# A helical minibinder against a bacterial GPW/gp25 family protein

A single phenylalanine is the only aromatic residue in this site on the target, a bacterial GPW/gp25 family protein. It shares a helix with an arginine, an asparagine and several small residues, and a strand runs alongside. Every effect on binding described here was predicted by computation, as was every structure, and none was measured.

Target sequence: MAGARKFLGTGWTSPLRFADGRLETASADDCVEQAIWAILETAPGERLMRPDFGCAIHDLVFETPSAALVGQINRAVFTALTKYEQRIEILGIEVIPDEESDNLLKIEIDYRLRSVNSRFSLVYPFYLGGGANAQ

Starting binder sequence: SLSKEEKKEAIKALRKYQNREDNFMQQREMEMIKLSDDPEKVQEIVDREYRKFIARLEEVYQRILQ

Structure prediction before any mutation:
């Protein structure tokens, strides 16, 4: 396998960087990380050409914190990433309340990049809104 | 009855437990779907079991908070 760029995409590899699989791995991780971020921050229906693209967590911003909400977030993230980012294997998702902010849930995503079998981690901040009850 | 600090530690432990169980059930569901001829039925069964799990977990949270 000629490094992660050839496995995951084209156009970034030089002969020297291609021969160094570690550099290819770092470039592929940056691309995958940005794709994960894009999936999580996109609400379904937001993209005209891909109306089902995105993550259902944005439907949850007005929910009250609860065990049910934590589980819904876990499932929404797992479903979206499994559907739209097939270059990774999800190792785990942890929803962790922020100790200082009552409206912030930190979503820690541990994943393995299949092409190089290396583990990576990303923390996505999910902010709960409070405006729905005001109406 | 638990002290304020004991309640805080119990809630923290219960959330850690939930995160671990959520991940386990997601992996289990994925495995069952791969082996199933009827993935919608697998999803229905897993959803039903998950709702039972959440209901029990909410009961434990309520006991701790009281």
């Amino acid at each position: 396998m000629a490094g992660a760029r050839k496995f995951l995409g084209t156009g970034w590899t030089s002969p020297l960087r291609f021969a160094d699989g570690r550099l290819e791995t770092a470039s592929a991780d940056d691309c995958v990380e940005q794709a994960i971020w894009a999936i999580l921050e996109t609400a379904p229906g937001e993209r005209l050409m891909r109306p089902d693209f995105g993550c259902a967590i944005h439907d949850l911003v007005f929910e009250t914190p609860s065990a049910a909400l934590v589980g819904q977030i876990n499932r929404a993230v797992f479903t979206a990433l499994t559907k739209y980012e097939q270059r990774i294997e999800i190792l785990g998702i942890e929803v962790i309340p922020d100790e200082e902010s009552d409206n912030l849930l930190k979503i820690e995503i541990d994943y393995r990049l299949r092409s190089v079998n290396s583990r990576f981690s990303l923390v996505y901040p999910f902010y709960l809104g409070g405006g729905a009850n005001a109406q | 009855s638990l002290s304020k600090e004991e309640k805080k530690e119990a809630i923290k432990a219960l959330r850690k437990y939930q995160n671990r169980e959520d991940n386990f059930m997601q992996q289990r569901e994925m495995e069952m779907i791969k082996l199933s001829d009827d993935p919608e039925k697998v999803q229905e069964i897993v959803d039903r079991e998950y709702r039972k799990f959440i209901a029990r977990l909410e009961e434990v949270y309520q006991r701790i908070l009281q």

The 66-residue binder used two helices. The first lay against the target's strand and the helix bearing Phe78, while the second reached target Ala67, Ala68 and Arg75. Each mutant was made from, and compared with, the template, meaning the best design so far.

## The first helix along the strand and Phe78

N23Q lengthened binder Asn23, which packed against target Gly92 and Ile93 and hydrogen-bonded to Asn74 and the Ile93 backbone. Predicted affinity fell sharply, and the starting design remained the template. The mutant could not be placed reliably on the target. Glutamine keeps the amide, so the extra methylene may have carried it out of register with the strand.

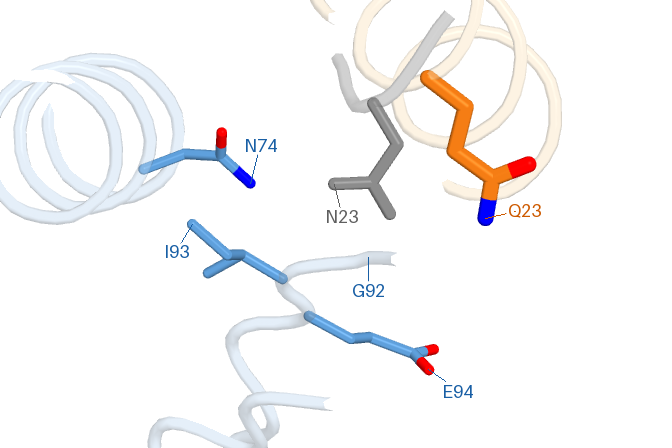
N23Q, with the old side chain gray, the new one orange, and target Asn74, Gly92, Ile93 and Glu94 blue. In every panel, a dashed line is a polar contact in that particular model; the discussion ignores those that don't recur across predictions.

Binder Gln26 rested against target Phe78, and Q26L turned it into leucine. Predicted binding was greatly reduced, with no dependable pose. Leucine ordinarily suits an aromatic neighbor, but the nearby target Asn74 and Arg75 may favor a polar group here.

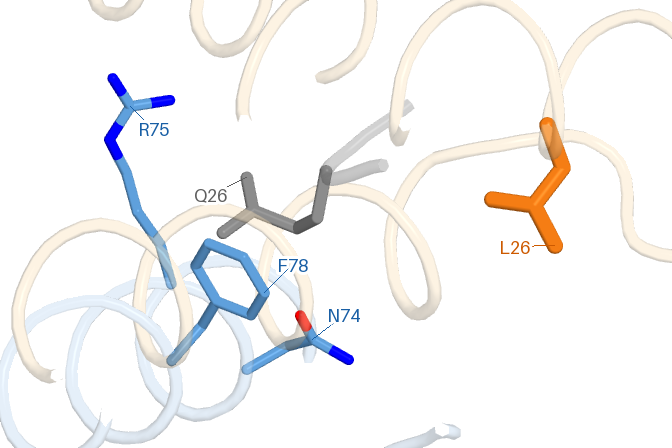
Q26L laid on the template pose, near target Asn74, Arg75 and Phe78.

D22L/N23K/K52A changed binder Asp22, which leaned on target Asn74, along with the strand-bonding Asn23 and Lys52, a second-helix residue without a steady target contact. This mutant was expected to be a much weaker binder, and its placement was uncertain. Lysine cannot reproduce an amide's hydrogen bonding, though the other edits may have contributed.

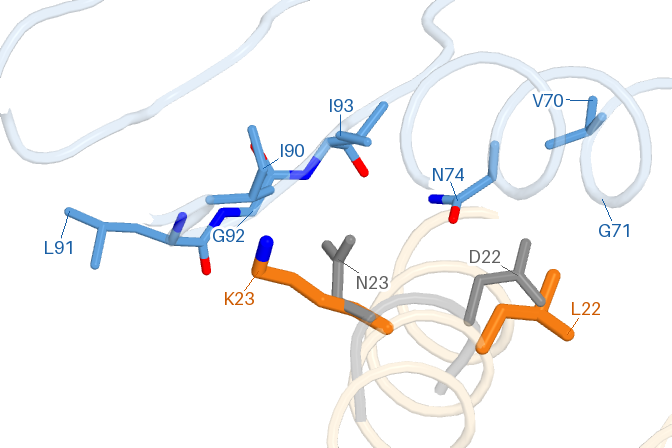
N23K and D22L overlaid on the template pose, by target Asn74, Gly92 and Ile93.

## Contacts across both helices

N23Y/D47N/E58A put a ring at the Asn23 strand contact and altered the binder's second helix. There Asp47 formed a salt bridge with target Arg75, while Glu58 touched target Ala67 and bonded to its backbone. Predicted affinity fell, and no clear pose emerged. Several polar contacts were at stake together, so the loss could not be assigned to one.

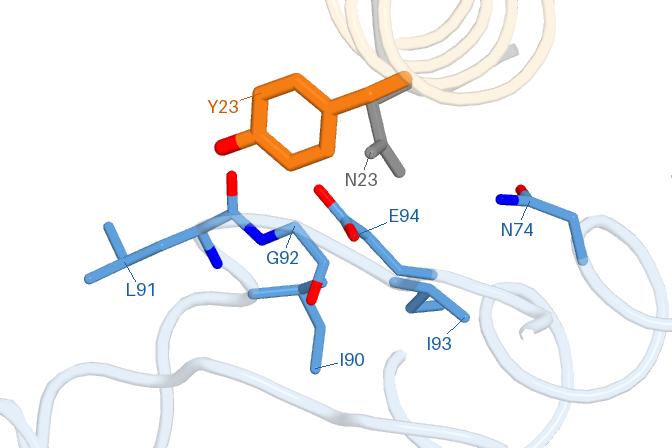
N23Y in the template pose, beside target Asn74, Gly92 and Ile93.

Y50F/I54D/Y61L lay wholly on the second helix, where Tyr50 grazed target Gly71, Ile54 covered Ala67 and Ala68, and Tyr61 met Ala67. Predicted binding was severely reduced. The complex was poorly defined, but a carboxylate pressed against two alanines, shedding water without gaining a charged partner, was one plausible cost.

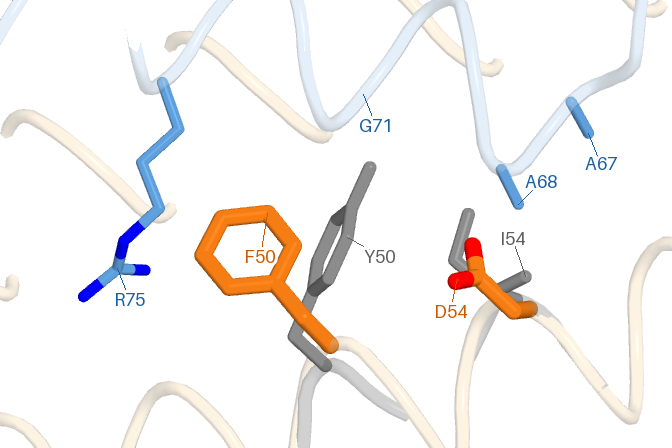
I54D and Y50F superposed on the template, with target Ala67, Ala68, Gly71 and Arg75.

Y50V alone exchanged binder Tyr50, with its glancing touch on target Gly71, for a short branched side chain. The result was expected to be a far weaker binder and had no trustworthy pose. So faint an original contact did not explain a loss this large.

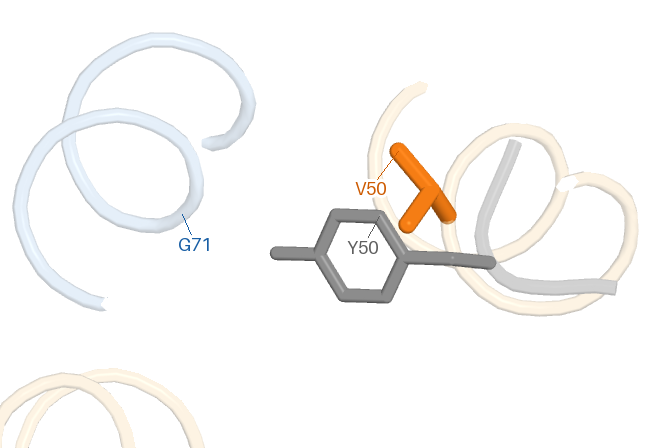
Y50V laid on the template pose, next to target Gly71.

Binder Asn19 packed against target Glu94 and hydrogen-bonded to the Val95 backbone. N19F/Q26M/E58R replaced it, together with Gln26 at target Phe78 and Glu58 at target Ala67. Predicted affinity fell steeply, leaving the new contacts undetermined. Removing two amides or reversing a charge could each have mattered.

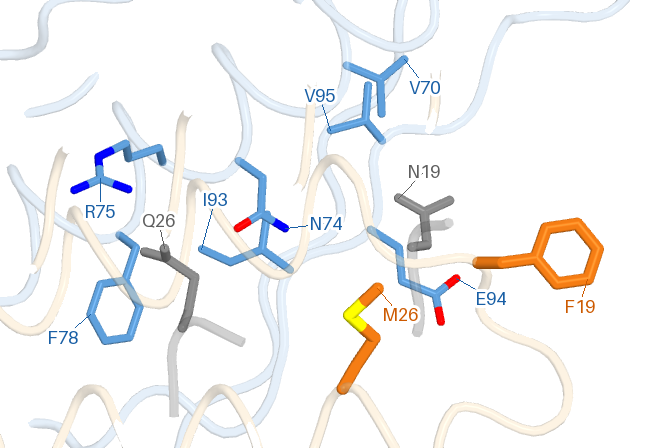
N19F and Q26M in the template pose, among target Phe78, Glu94 and Val95.

I54Y enlarged binder Ile54 where it sat on target Ala67 and Ala68. Predicted binding was reduced, and the mutant's position was doubtful. Alanines let a partner helix approach closely, which may have left too little room for tyrosine.

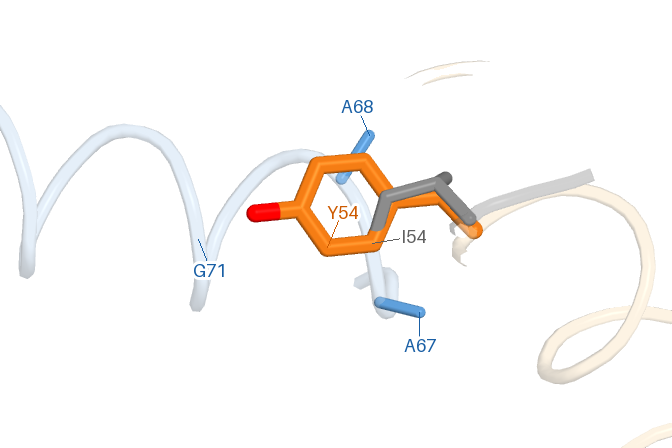
I54Y opposite target Ala67, Ala68 and Gly71.

## Side chains facing the target backbone

Gln27, on the binder's first helix, hydrogen-bonded to the backbone of target Ile90. With Q27I, predicted affinity fell a long way. No convincing complex was obtained, but isoleucine has no side-chain donor or acceptor, so the missing bond was a likely cause.

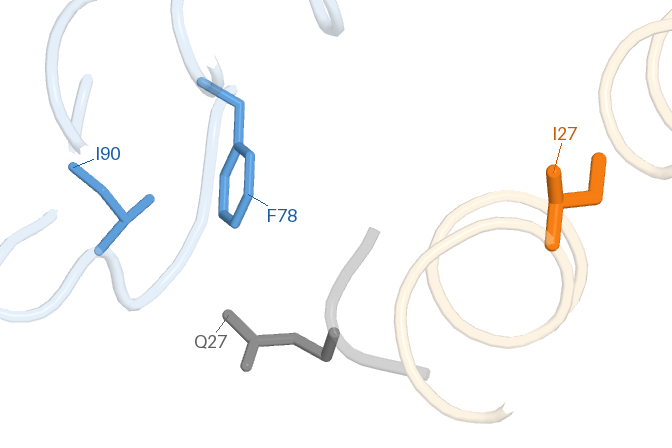
Q27I overlaid on the template pose, near target Phe78 and Ile90.

N23S/L57F/E58R shortened binder Asn23 at the strand and changed Leu57 and Glu58, both in contact with target Ala67. A much weaker binder was predicted, without a settled orientation. Serine might have fallen short of the strand, or the larger residues might have crowded the alanine.

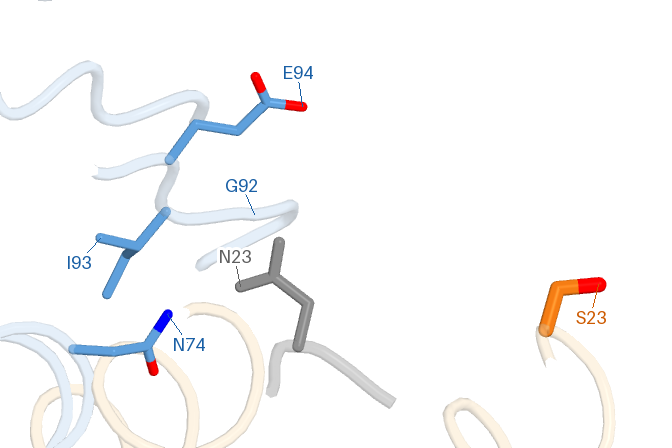
N23S in the template pose, facing target Asn74, Gly92 and Ile93.

Binder Gln18 bonded to the target Ala67 backbone and nestled against Ala67 and Val70. Q18H/N23L/E29K replaced it, the strand contact Asn23, and Glu29, a salt-bridge partner of target Arg75. Predicted binding was strongly reduced, and the pose was unresolved. Besides the loss of two amides, repulsion between lysine and arginine may have played a part.

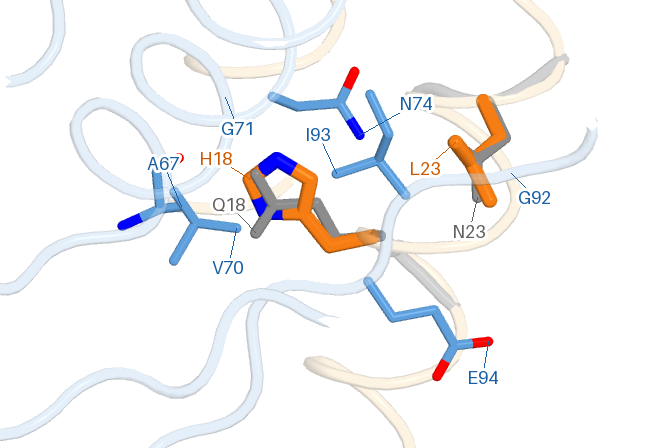
N23L and Q18H superposed on the template, with target Ala67, Val70, Asn74 and Ile93.

Q27L put leucine in place of the binder glutamine that bonded to target Ile90. Predicted affinity fell heavily, again without a reliable pose. Leucine generally suits a helix better than isoleucine does, so their shared result pointed more to the lost amide than to helix stability.

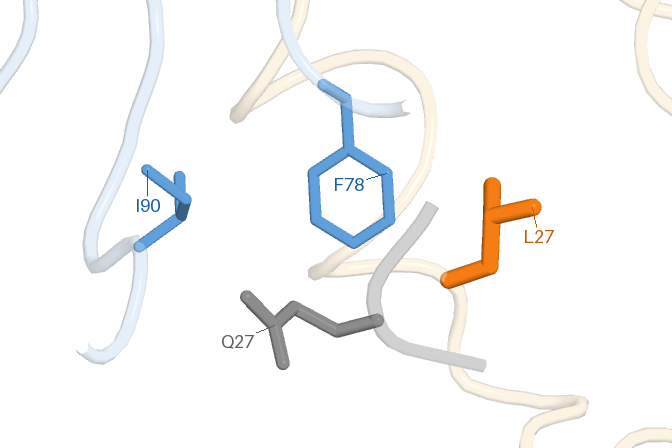
Q27L laid on the template pose, beside target Phe78 and Ile90.

Q18L changed only binder Gln18, with its backbone bond to target Ala67 and its packing against Ala67 and Val70. The mutant was expected to be a far weaker binder. Its contacts could not be established, but hydrophobic bulk apparently did not make up for the hydrogen bond.

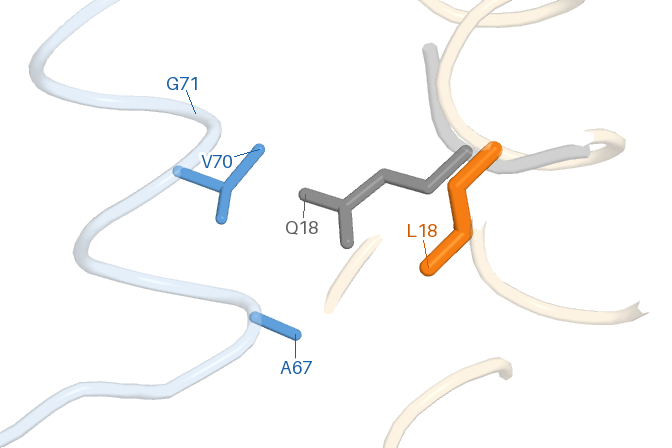
Q18L in the template pose, near target Ala67, Val70 and Gly71.

Q18W/Q26Y/E58I replaced both binder residues that bonded to the target Ala67 backbone, as well as Gln26 beside target Phe78. Predicted binding was greatly reduced, with no well-defined complex. Lost hydrogen bonds and crowding by the new rings were both possible reasons.

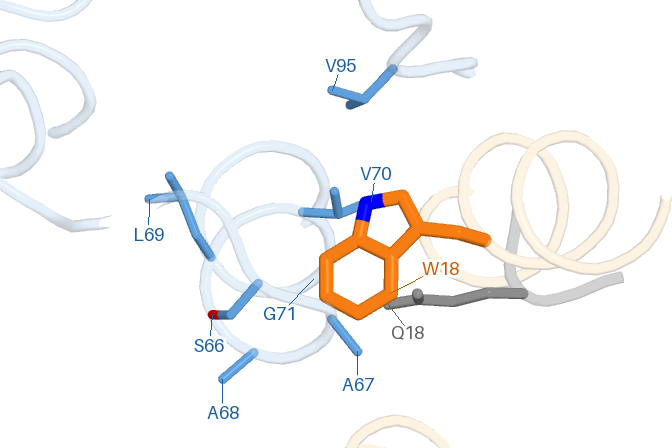
Q18W overlaid on the template pose, among target Ser66, Ala67, Val70 and Val95.

N19V/N23M/M30L made the binder's two strand-bonding asparagines hydrophobic and changed Met30, which lay against target Phe78. Predicted affinity fell sharply, and the binding mode was uncertain. The strand's polar backbone may have been left without partners, although the Met30 edit was never examined separately.

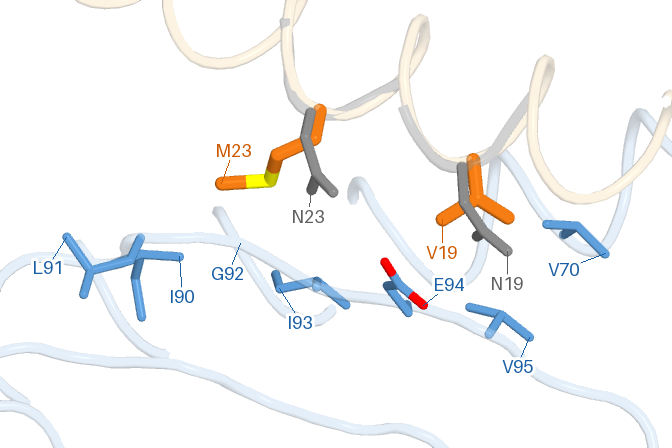
N23M and N19V in the template pose, along target Gly92, Ile93, Glu94 and Val95.

## Around target Val70, Gly71 and Pro97

Y50H placed a smaller polar ring where binder Tyr50 brushed target Gly71. Predicted binding was reduced, so the template was still the starting design. With no secure pose and so little original contact, the structure offered no explanation.

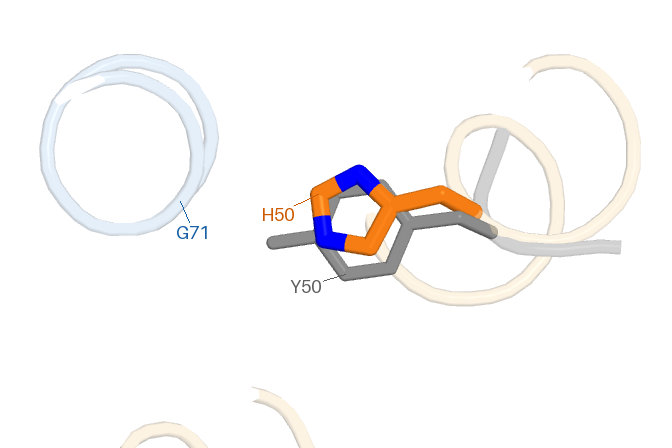
Y50H next to target Gly71.

R15L replaced Arg15, on the binder's first helix, which lay against target Pro97. Predicted affinity rose, and this mutant became the template. Leu15 kept the proline contact and added target Val70, suggesting that this nonpolar patch preferred a compact hydrocarbon to a long charged side chain. Elsewhere, binder Glu58 gained a hydrogen bond to the target Ala68 backbone, while Asp47 lost its salt bridge to target Arg75.

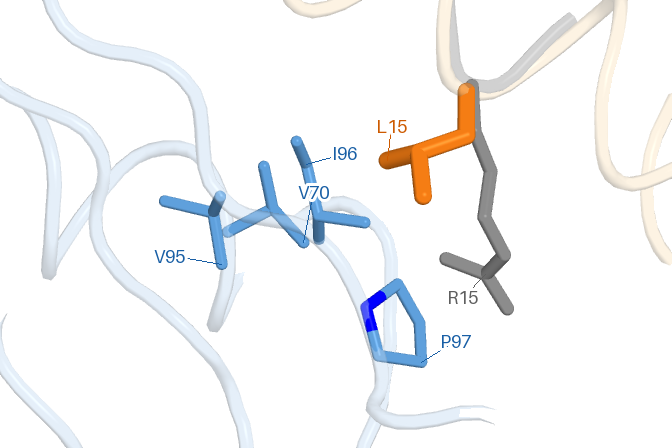
R15L among target Val70, Val95, Ile96 and Pro97.

Q43T/Y50I/L57V altered the second helix of the template carrying Leu15. Binder Gln43 only skimmed target Arg75, Tyr50 lightly touched Gly71 and Arg75, and Leu57 rested on Ala67. Predicted binding was greatly improved, and all three edits were kept. Ile50 now packed against the arginine, whereas Thr43 still only skimmed it and Val57 stayed on the alanine.

The surroundings shifted too. Binder Asp47 regained its bridge to target Arg75, Leu15 reached Ala67, and Asn19 bonded to Asn74. In exchange, binder Asn23 lost its bond to target Asn74, Gln18 left Val70, and Ile54 left Ala67. The smaller side chains may have let the helices seat better, but no single edit could take the credit.

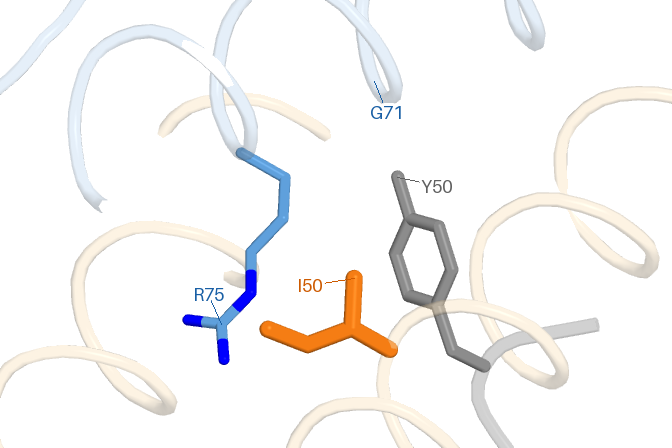
Y50I beside target Gly71 and Arg75.

## The interface as a whole

The best design overall carried R15L/Q43T/Y50I/L57V. It had a confidently modelled interface and was expected to be a much stronger binder than the start.

Final binder sequence: SLSKEEKKEAIKALLKYQNREDNFMQQREMEMIKLSDDPEKVTEIVDREIRKFIARVEEVYQRILQ

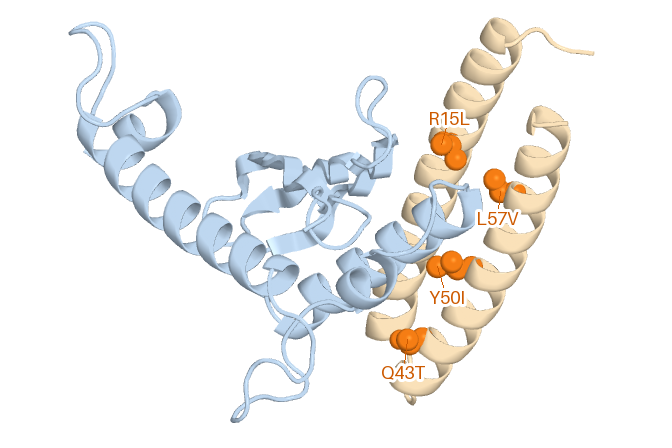
The final complex, with the target pale blue, the binder pale orange and side chains differing from the start as orange spheres.

The predictions favored amides wherever the binder's first helix bonded to target backbone: Gln18 at Ala67, Asn19 at Val95, Asn23 at Ile93, and Gln27 at Leu91 (Ile90 in the starting design). Binder Gln26 combined packing against target Phe78 with hydrogen bonds to Asn74 and Arg75. Single edits supported the choices at 18, 23, 26 and 27, while Asn19 was changed only in combination.

Around these amides, the predictions favored aliphatic side chains: binder Leu15 on target Ala67, Val70 and Pro97, Ile54 on Ala68 and Gly71, and Ile50 on Arg75, the last in company with Thr43 and Val57. Binder Glu29 and Asp47 paired with target Arg75, and Lys12 with Glu99. Binder Met30 covered target Phe78, while Glu58 and Tyr61 bonded to backbone near the start of the target helix. The individual worth of these supporting contacts was not isolated.

The changes to avoid, by these predictions, were hydrophobic replacements at binder positions 18, 26 and 27, even one extra methylene at 23, tyrosine at 54, and valine or histidine alone at 50. Modelled binding was best with hydrocarbon against the target's nonpolar patches and hydrogen-bonding groups of the proper reach against its backbone.